Biochemist: The target is a DUF5648 domain-containing protein from Mortierellaceae, possibly just one domain of it: MMITGTDHYYSTDPKNLPASGYTFEGITGYLYPDKFANTVPLHHWFNPTLGDNFYTIDEPNLPSTNGYEYKGIVGYIYQTASRGIVPLLRFCHENGDHFYTTDPRGELMSRFRYVLERVEGYLFPEPVDGTIPLFRWVKGPLG

The starting minibinder is: QPSFEEIMRDFEEFAKYAKTDKKKAKELLERFLKKHPNLTLAQRQMAEDVANVIEENFDAEFIEEMAYYLKVILKMAAQ

Backbone model:
Amino acid sequence: MMITGTDHYYSTDPKNLPASGYTFEGITGYLYPDKFANTVPLHHWFNPTLGDNFYTIDEPNLPSTNGYEYKGIVGYIYQTASRGIVPLLRFCHENGDHFYTTDPRGELMSRFRYVLERVEGYLFPEPVDGTIPLFRWVKGPLG
Amino acid sequence: QPSFEEIMRDFEEFAKYAKTDKKKAKELLERFLKKHPNLTLAQRQMAEDVANVIEENFDAEFIEEMAYYLKVILKMAAQ
Repeated sequence: MMITGTDHYYSTDPKNLPASGYTFEGITGYLYPDKFANTVPLHHWFNPTLGDNFYTIDEPNLPSTNGYEYKGIVGYIYQTASRGIVPLLRFCHENGDHFYTTDPRGELMSRFRYVLERVEGYLFPEPVDGTIPLFRWVKGPLG
Repeated sequence: QPSFEEIMRDFEEFAKYAKTDKKKAKELLERFLKKHPNLTLAQRQMAEDVANVIEENFDAEFIEEMAYYLKVILKMAAQ
């Protein structure tokens, strides 16, 4: 795998592990498996050179021009704030890794030089009818 | 560094009204966005989201929760 970096992987399928070496970290939040109301797709991209899994609601731009291969839609999330949903924060590390969390303090990942990049969207912090969990795994050292 | 202190002072002025005077809080937050054009993308997005939550007239507890996200995110950039 990547010799130089850490990777966070997100999936709604607990059996769909990306490769050996990943450790389960928990549930990031809850989202819809299919389009619902005003939700938009959260797109999954993978860069085989960096070993980075990248997730964004933005469809076309950065990923394909930077060596990312499209992996499909992980699920559907909201673009705007509303009661019952919380920000999904996207952090980036200089090694290329992208990290997502709903913790406003970023799970203190700034200690490991993760920098807040943007609000990706909004999803549910707890189960809601019709939603499924978004699981997180990590591989490699933090730091 | 003067801009960080000024940013946090302006945020705290907004925060004083977030629970009790939504109209004033919205005015202060809109002024905040105009006064600080060098916010990071994440900081600007969060401030705009807080402004939208206030405009949509959500309850004070939700507005305060969103304001907390903004406060923490403003501190992260350190610039």

Structural biologist: Every structure and binding effect here is computed rather than measured.

Biochemist: Does the design with M66N, V72N and M76I lose affinity for the target?

Structural biologist: No, it gains predicted affinity and becomes the parent sequence. The starting binder has no reliable docking position, whereas this one settles into place. On its fourth helix, Ile76 nestles against the target's Phe91, Arg105 and Leu116, Asn72 rests on target Pro104, and Asn66 grazes target Ala81. Branched, hydrophobic isoleucine plausibly suits that patch, but the changes arrive together, so none gets sole credit.

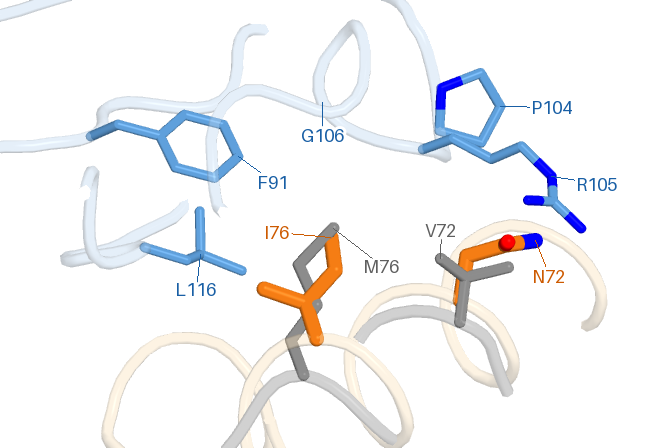
M76I and V72N near target Phe91, Pro104, Arg105 and Leu116, with old side chains gray, new ones orange and target residues blue. Dashes in these pictures mark polar contacts in a single prediction; the text counts only contacts that most of the models share.

Biochemist: I only have budget for designs that improve binding. Does A42R qualify?

Structural biologist: It doesn't; predicted binding drops sharply. Ala42, on the binder's third helix, fits against the target's Leu116 and Arg118. With arginine there, no convincing complex emerges. I infer that the spot is too tight for a long side chain, and a positive charge beside Arg118 could add repulsion.

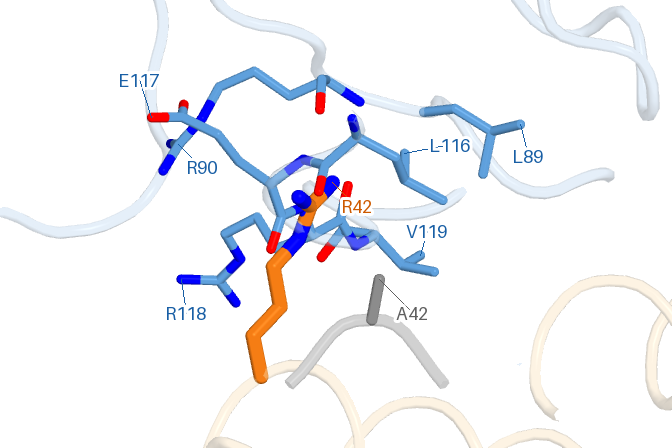
A42R laid onto the parent's pose, near target Leu116, Glu117 and Arg118.

Biochemist: Is binding enhanced by D59W?

Structural biologist: No, it is greatly diminished in the model. Asp59, in the binder loop between the third and fourth helices, forms a salt bridge with target Arg83. Tryptophan replaces that negative charge with a bulky ring, and the docking becomes uncertain, which suggests the charge pairing matters.

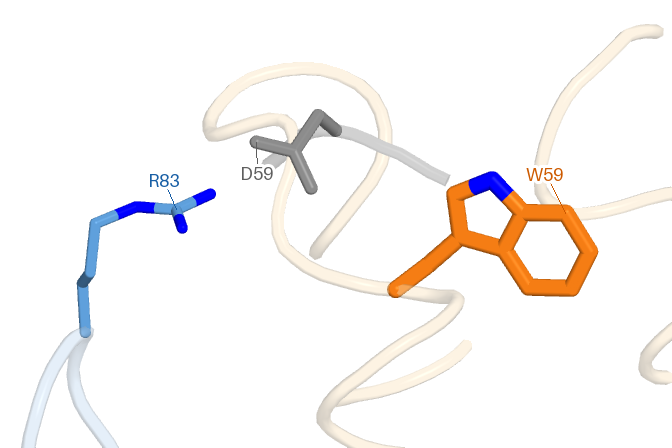
D59W laid onto the parent's pose, beside target Arg83.

Biochemist: How should D49E be ranked against the parent sequence?

Structural biologist: Above it in predicted binding, so we keep it. Asp49, on the binder's third helix, hydrogen-bonds to target Tyr122. Glutamate instead lies along the target's Thr80 and Ala81 and hydrogen-bonds to the Ala81 backbone, while binder Phe62 also gains contact with Ala81. The extra methylene seems to bring that target loop within reach.

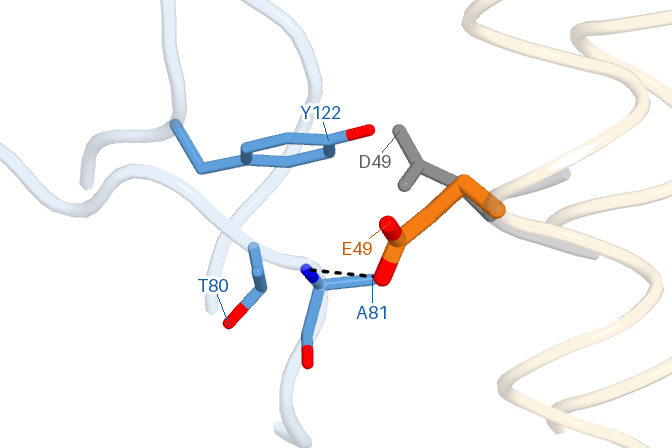
D49E with target Thr80, Ala81 and Tyr122.

Biochemist: Suppose someone swaps in F62W and I76P. Would that be an upgrade?

Structural biologist: No, a large predicted downgrade. In the parent, binder Phe62 covers the target's Ala81, Ser82 and Arg83, and Ile76 sits against the Phe91 patch. This design finds no dependable pose. Tryptophan may crowd the loop and proline may distort the fourth helix, but I can't separate their effects.

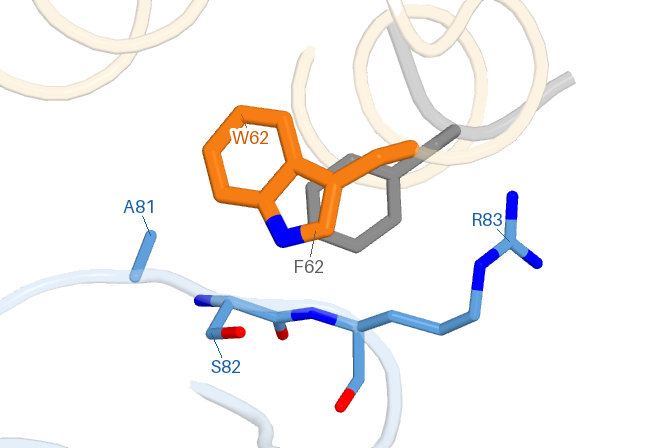
F62W with target Ala81, Ser82 and Arg83.

Biochemist: Quick question: do A42H and I76Q together make it bind better?

Structural biologist: No, it is expected to bind far worse, and its placement becomes unreliable. Both original binder residues touch target Leu116. Histidine adds bulk where alanine fits snugly, and glutamine puts a polar amide on a largely hydrophobic patch. Either could be responsible.

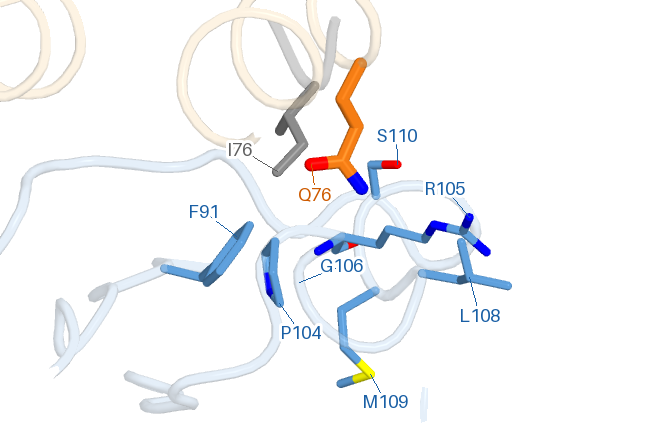
I76Q laid onto the parent's pose, near target Phe91, Pro104, Arg105 and Met109.

Biochemist: Does the M46Q design lose affinity?

Structural biologist: No, predicted affinity is about preserved, and the parent stays. Met46, on the binder's third helix, leans on target Pro87. Glutamine only brushes the target's Pro87, Val119 and Tyr122. Its similar length may make it a tolerable substitute in this background.

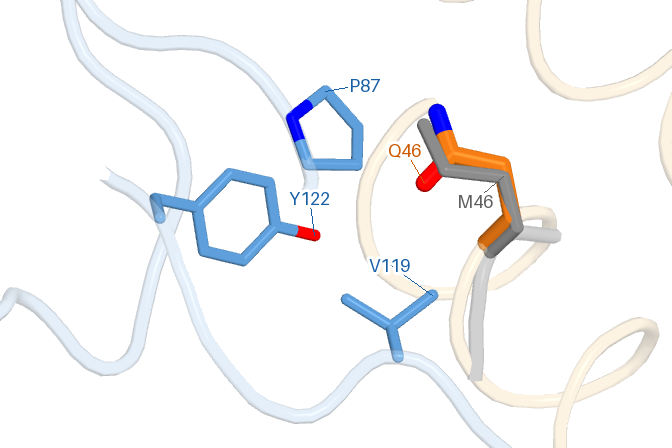
M46Q with target Pro87, Val119 and Tyr122.

Biochemist: Would I76A earn a place in my budget?

Structural biologist: It wouldn't; computed binding falls steeply. Alanine cannot span the target's Phe91, Arg105 and Leu116 as isoleucine does, and the model no longer places the binder with confidence. This change stands alone, so it points directly to Ile76 as an anchor, probably through hydrophobic burial.

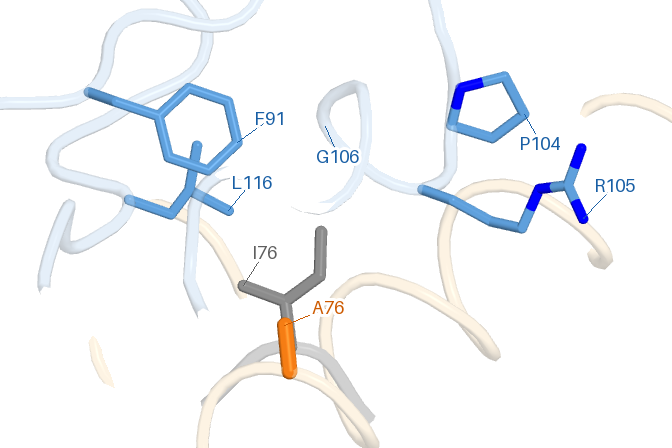
I76A with target Phe91, Pro104, Arg105 and Leu116.

Biochemist: Is binding enhanced by E49S with N72Y?

Structural biologist: No, the prediction is diminished binding. Binder Tyr72 keeps the contact with target Pro104 and adds packing and a hydrogen bond with Arg105. But Ser49 gives up the target's Thr80 and Ala81 for a hydrogen bond to Tyr122, and binder Phe62 loses Ala81. That resembles the Asp49 arrangement, so I suspect the shorter side chain, though neither change is isolated.

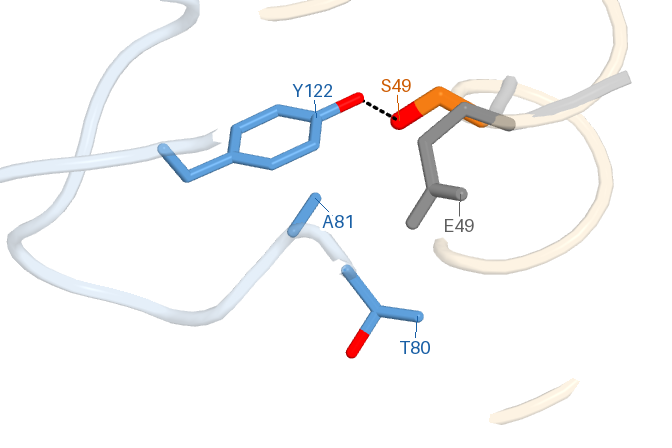
E49S with target Thr80, Ala81 and Tyr122.

Biochemist: Where does D59E rank against the parent sequence?

Structural biologist: About level in the predictions, so Asp59 stays. Glutamate retains the salt bridge to target Arg83. Taken with the tryptophan result, this suggests the position needs a negative charge more than an exact length.

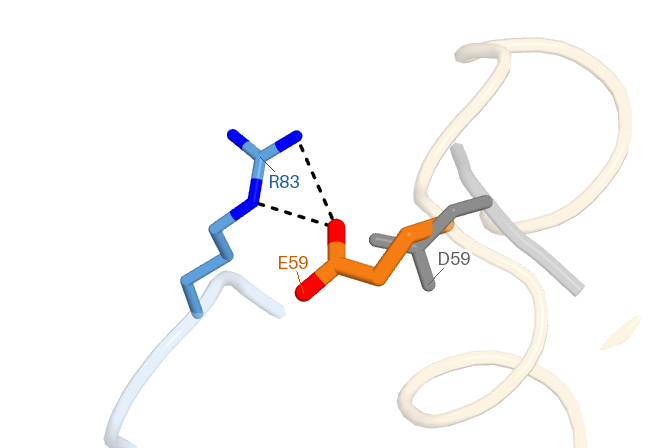
D59E with target Arg83.

Biochemist: Suppose we swap in N52R. Is that an upgrade?

Structural biologist: Yes, a predicted upgrade, and it carries forward. Asn52, on the binder's third helix, has no lasting contact with the target. Arginine hydrogen-bonds to the backbone of target Ala81, presumably because its long side chain can deliver a donor to a carbonyl that asparagine cannot reach.

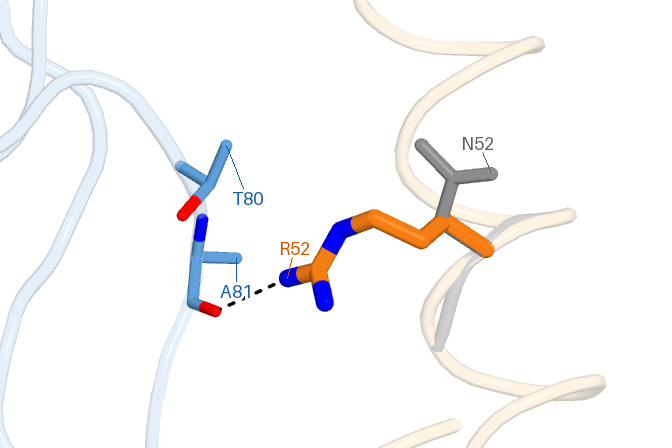
N52R with target Thr80 and Ala81.

Biochemist: Do V53I and F62L make it bind better?

Structural biologist: Yes, modelled binding goes up, and both join the parent sequence. Binder Val53 only skims target Ala81, whereas the longer isoleucine sits firmly against it. Leu62 touches just Ser82 of the loop that phenylalanine covers. Binder Glu61 gains packing and a salt bridge with target Arg83, while binder Ile73 loses target Leu89. The smaller leucine may let neighbours settle around the loop, but the gain belongs to the pair.

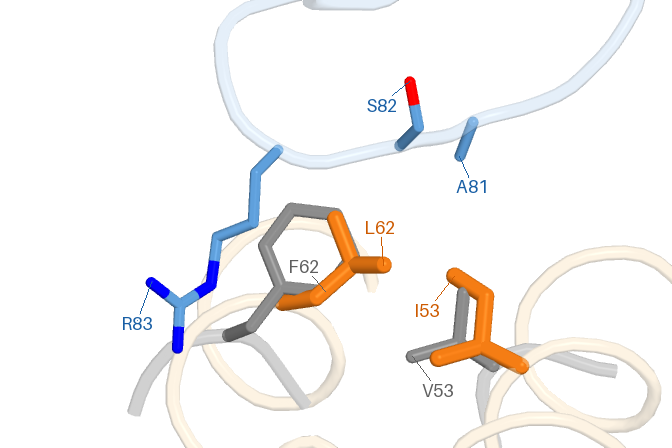
F62L and V53I with target Ala81, Ser82 and Arg83.

Biochemist: Does Q43A cost any affinity?

Structural biologist: No, computed affinity rises, so we keep it. Neither glutamine nor alanine at this third-helix position touches the target consistently, and binder Glu61 loses its packing against target Arg83 while keeping the salt bridge. The contacts don't explain the gain. Alanine favors helices, but that is only a possible reason.

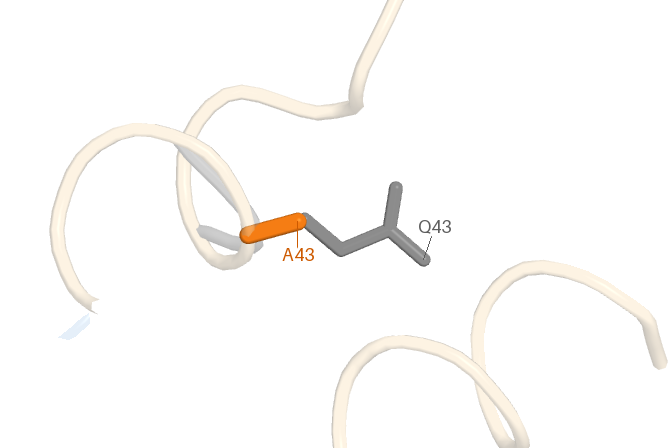
Q43A, with no target residue close enough to be drawn.

Biochemist: On this parent sequence, does M46Q qualify for my budget?

Structural biologist: It doesn't; predicted binding goes down. Gln46 trades methionine's contact with target Pro87 for a hydrogen bond to Tyr122. Binder Ile73 regains target Leu89, but Glu49 loses the contact it now has with Tyr122, and binder Tyr69 loses its hydrogen bond to the target's Thr102 backbone. The same change is neutral in the earlier background, so its cost seems to depend on the surrounding interactions.

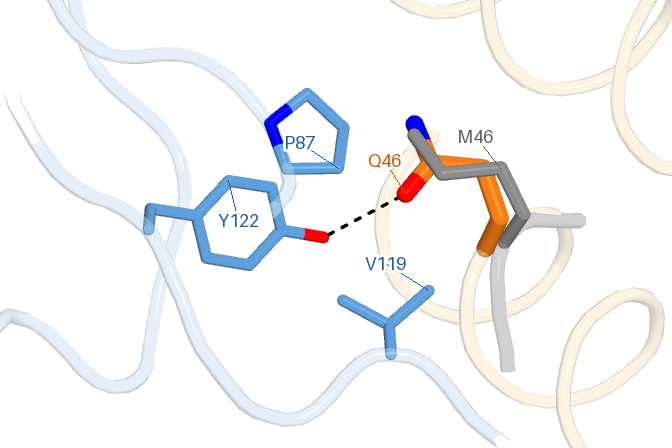
M46Q with target Pro87, Val119 and Tyr122.

Biochemist: Is binding enhanced by N38G, N57G and Y69F?

Structural biologist: No, it is expected to weaken. On the binder's fourth helix, Phe69 keeps tyrosine's contacts with the target's Val86, Pro87 and Pro104, but loses Thr102, including the backbone hydrogen bond. The missing hydroxyl is a plausible cause. Binder positions 38 and 57 make no stable target contact before or after, yet glycines could loosen the fold, so the blame is uncertain.

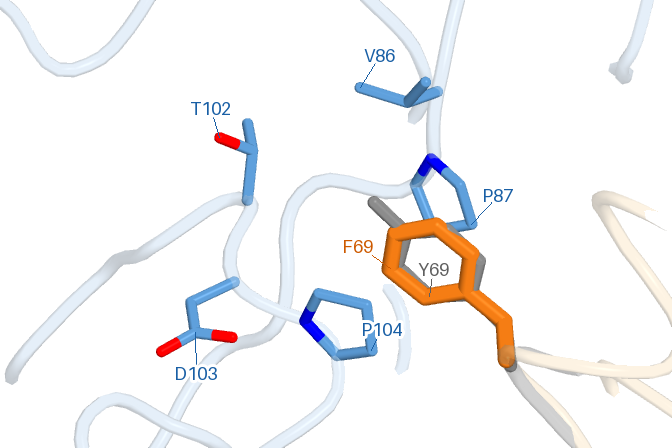
Y69F with target Val86, Pro87, Thr102 and Pro104.

Biochemist: How should M46Q with L62F be ranked against the parent sequence?

Structural biologist: Below it in predicted binding. Binder Gln46 makes only glancing contacts in place of methionine's hold on target Pro87. Phe62 again spreads over the target's Ala81, Ser82 and Arg83, and Ile73 regains Leu89, but binder Glu61 loses its salt bridge to Arg83 and Glu49 loses Tyr122. M46Q alone already hurts this parent, so I can't assign a cost to phenylalanine.

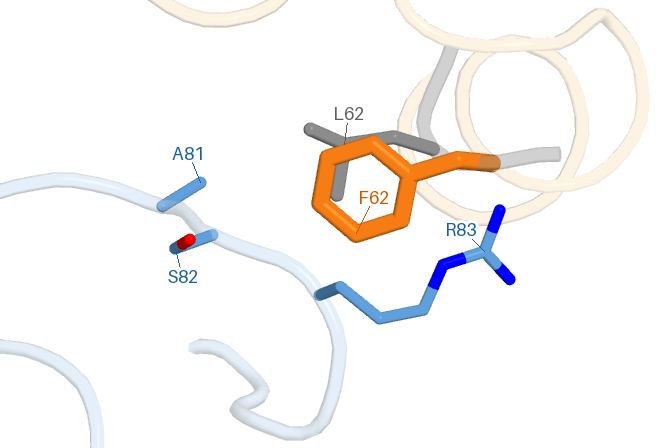
L62F with target Ala81, Ser82 and Arg83.

Biochemist: Which design comes out best overall?

Structural biologist: The one carrying Q43A, D49E, N52R, V53I, F62L, M66N, V72N and M76I. It has a confidently modelled interface and is predicted to bind far better than the start.

Its sequence is: QPSFEEIMRDFEEFAKYAKTDKKKAKELLERFLKKHPNLTLAARQMAEEVARIIEENFDAELIEENAYYLKNILKIAAQ

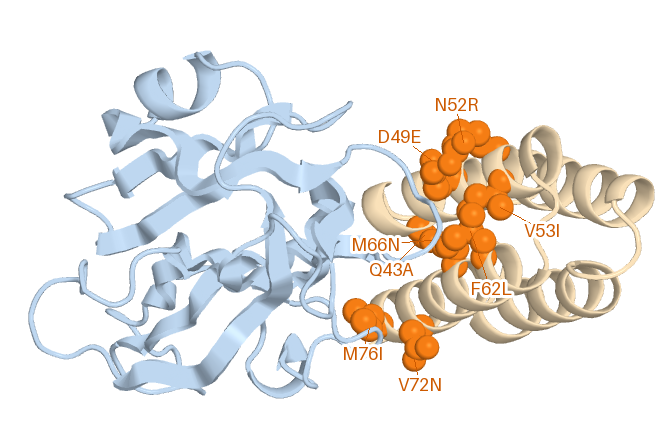
The final complex, with the target pale blue, the binder pale orange and side chains that differ from the start as orange spheres.

Biochemist: So what does this target want from a binder?

Structural biologist: The predictions favor a substantial hydrophobic side chain like Ile76 against the target's Phe91, Arg105 and Leu116, and a small one like Ala42 beside Leu116 and Arg118. Between those areas and the target's Ala81 loop, they favor keeping binder Met46 on Pro87, and probably Tyr69, whose ring meets Val86, Pro87 and Pro104 while its hydroxyl reaches Thr102.

At that loop, they favor long polar side chains, binder Glu49 and Arg52, that reach the Ala81 backbone, with Ile53 and Leu62 packing alongside. Target Arg83 calls for an acid at binder position 59, with Glu61 as a further partner. Binder Gln45 and Gln79 also hydrogen-bond to the target's Val119 backbone and Ser110, though their importance is untested.

The predictions argue against bulk or positive charge at binder position 42, losing the acid at 59, shortening 49, glutamine at 46 and shrinking 76. Proline or a polar residue at 76 is also suspect, though each appears only alongside another change.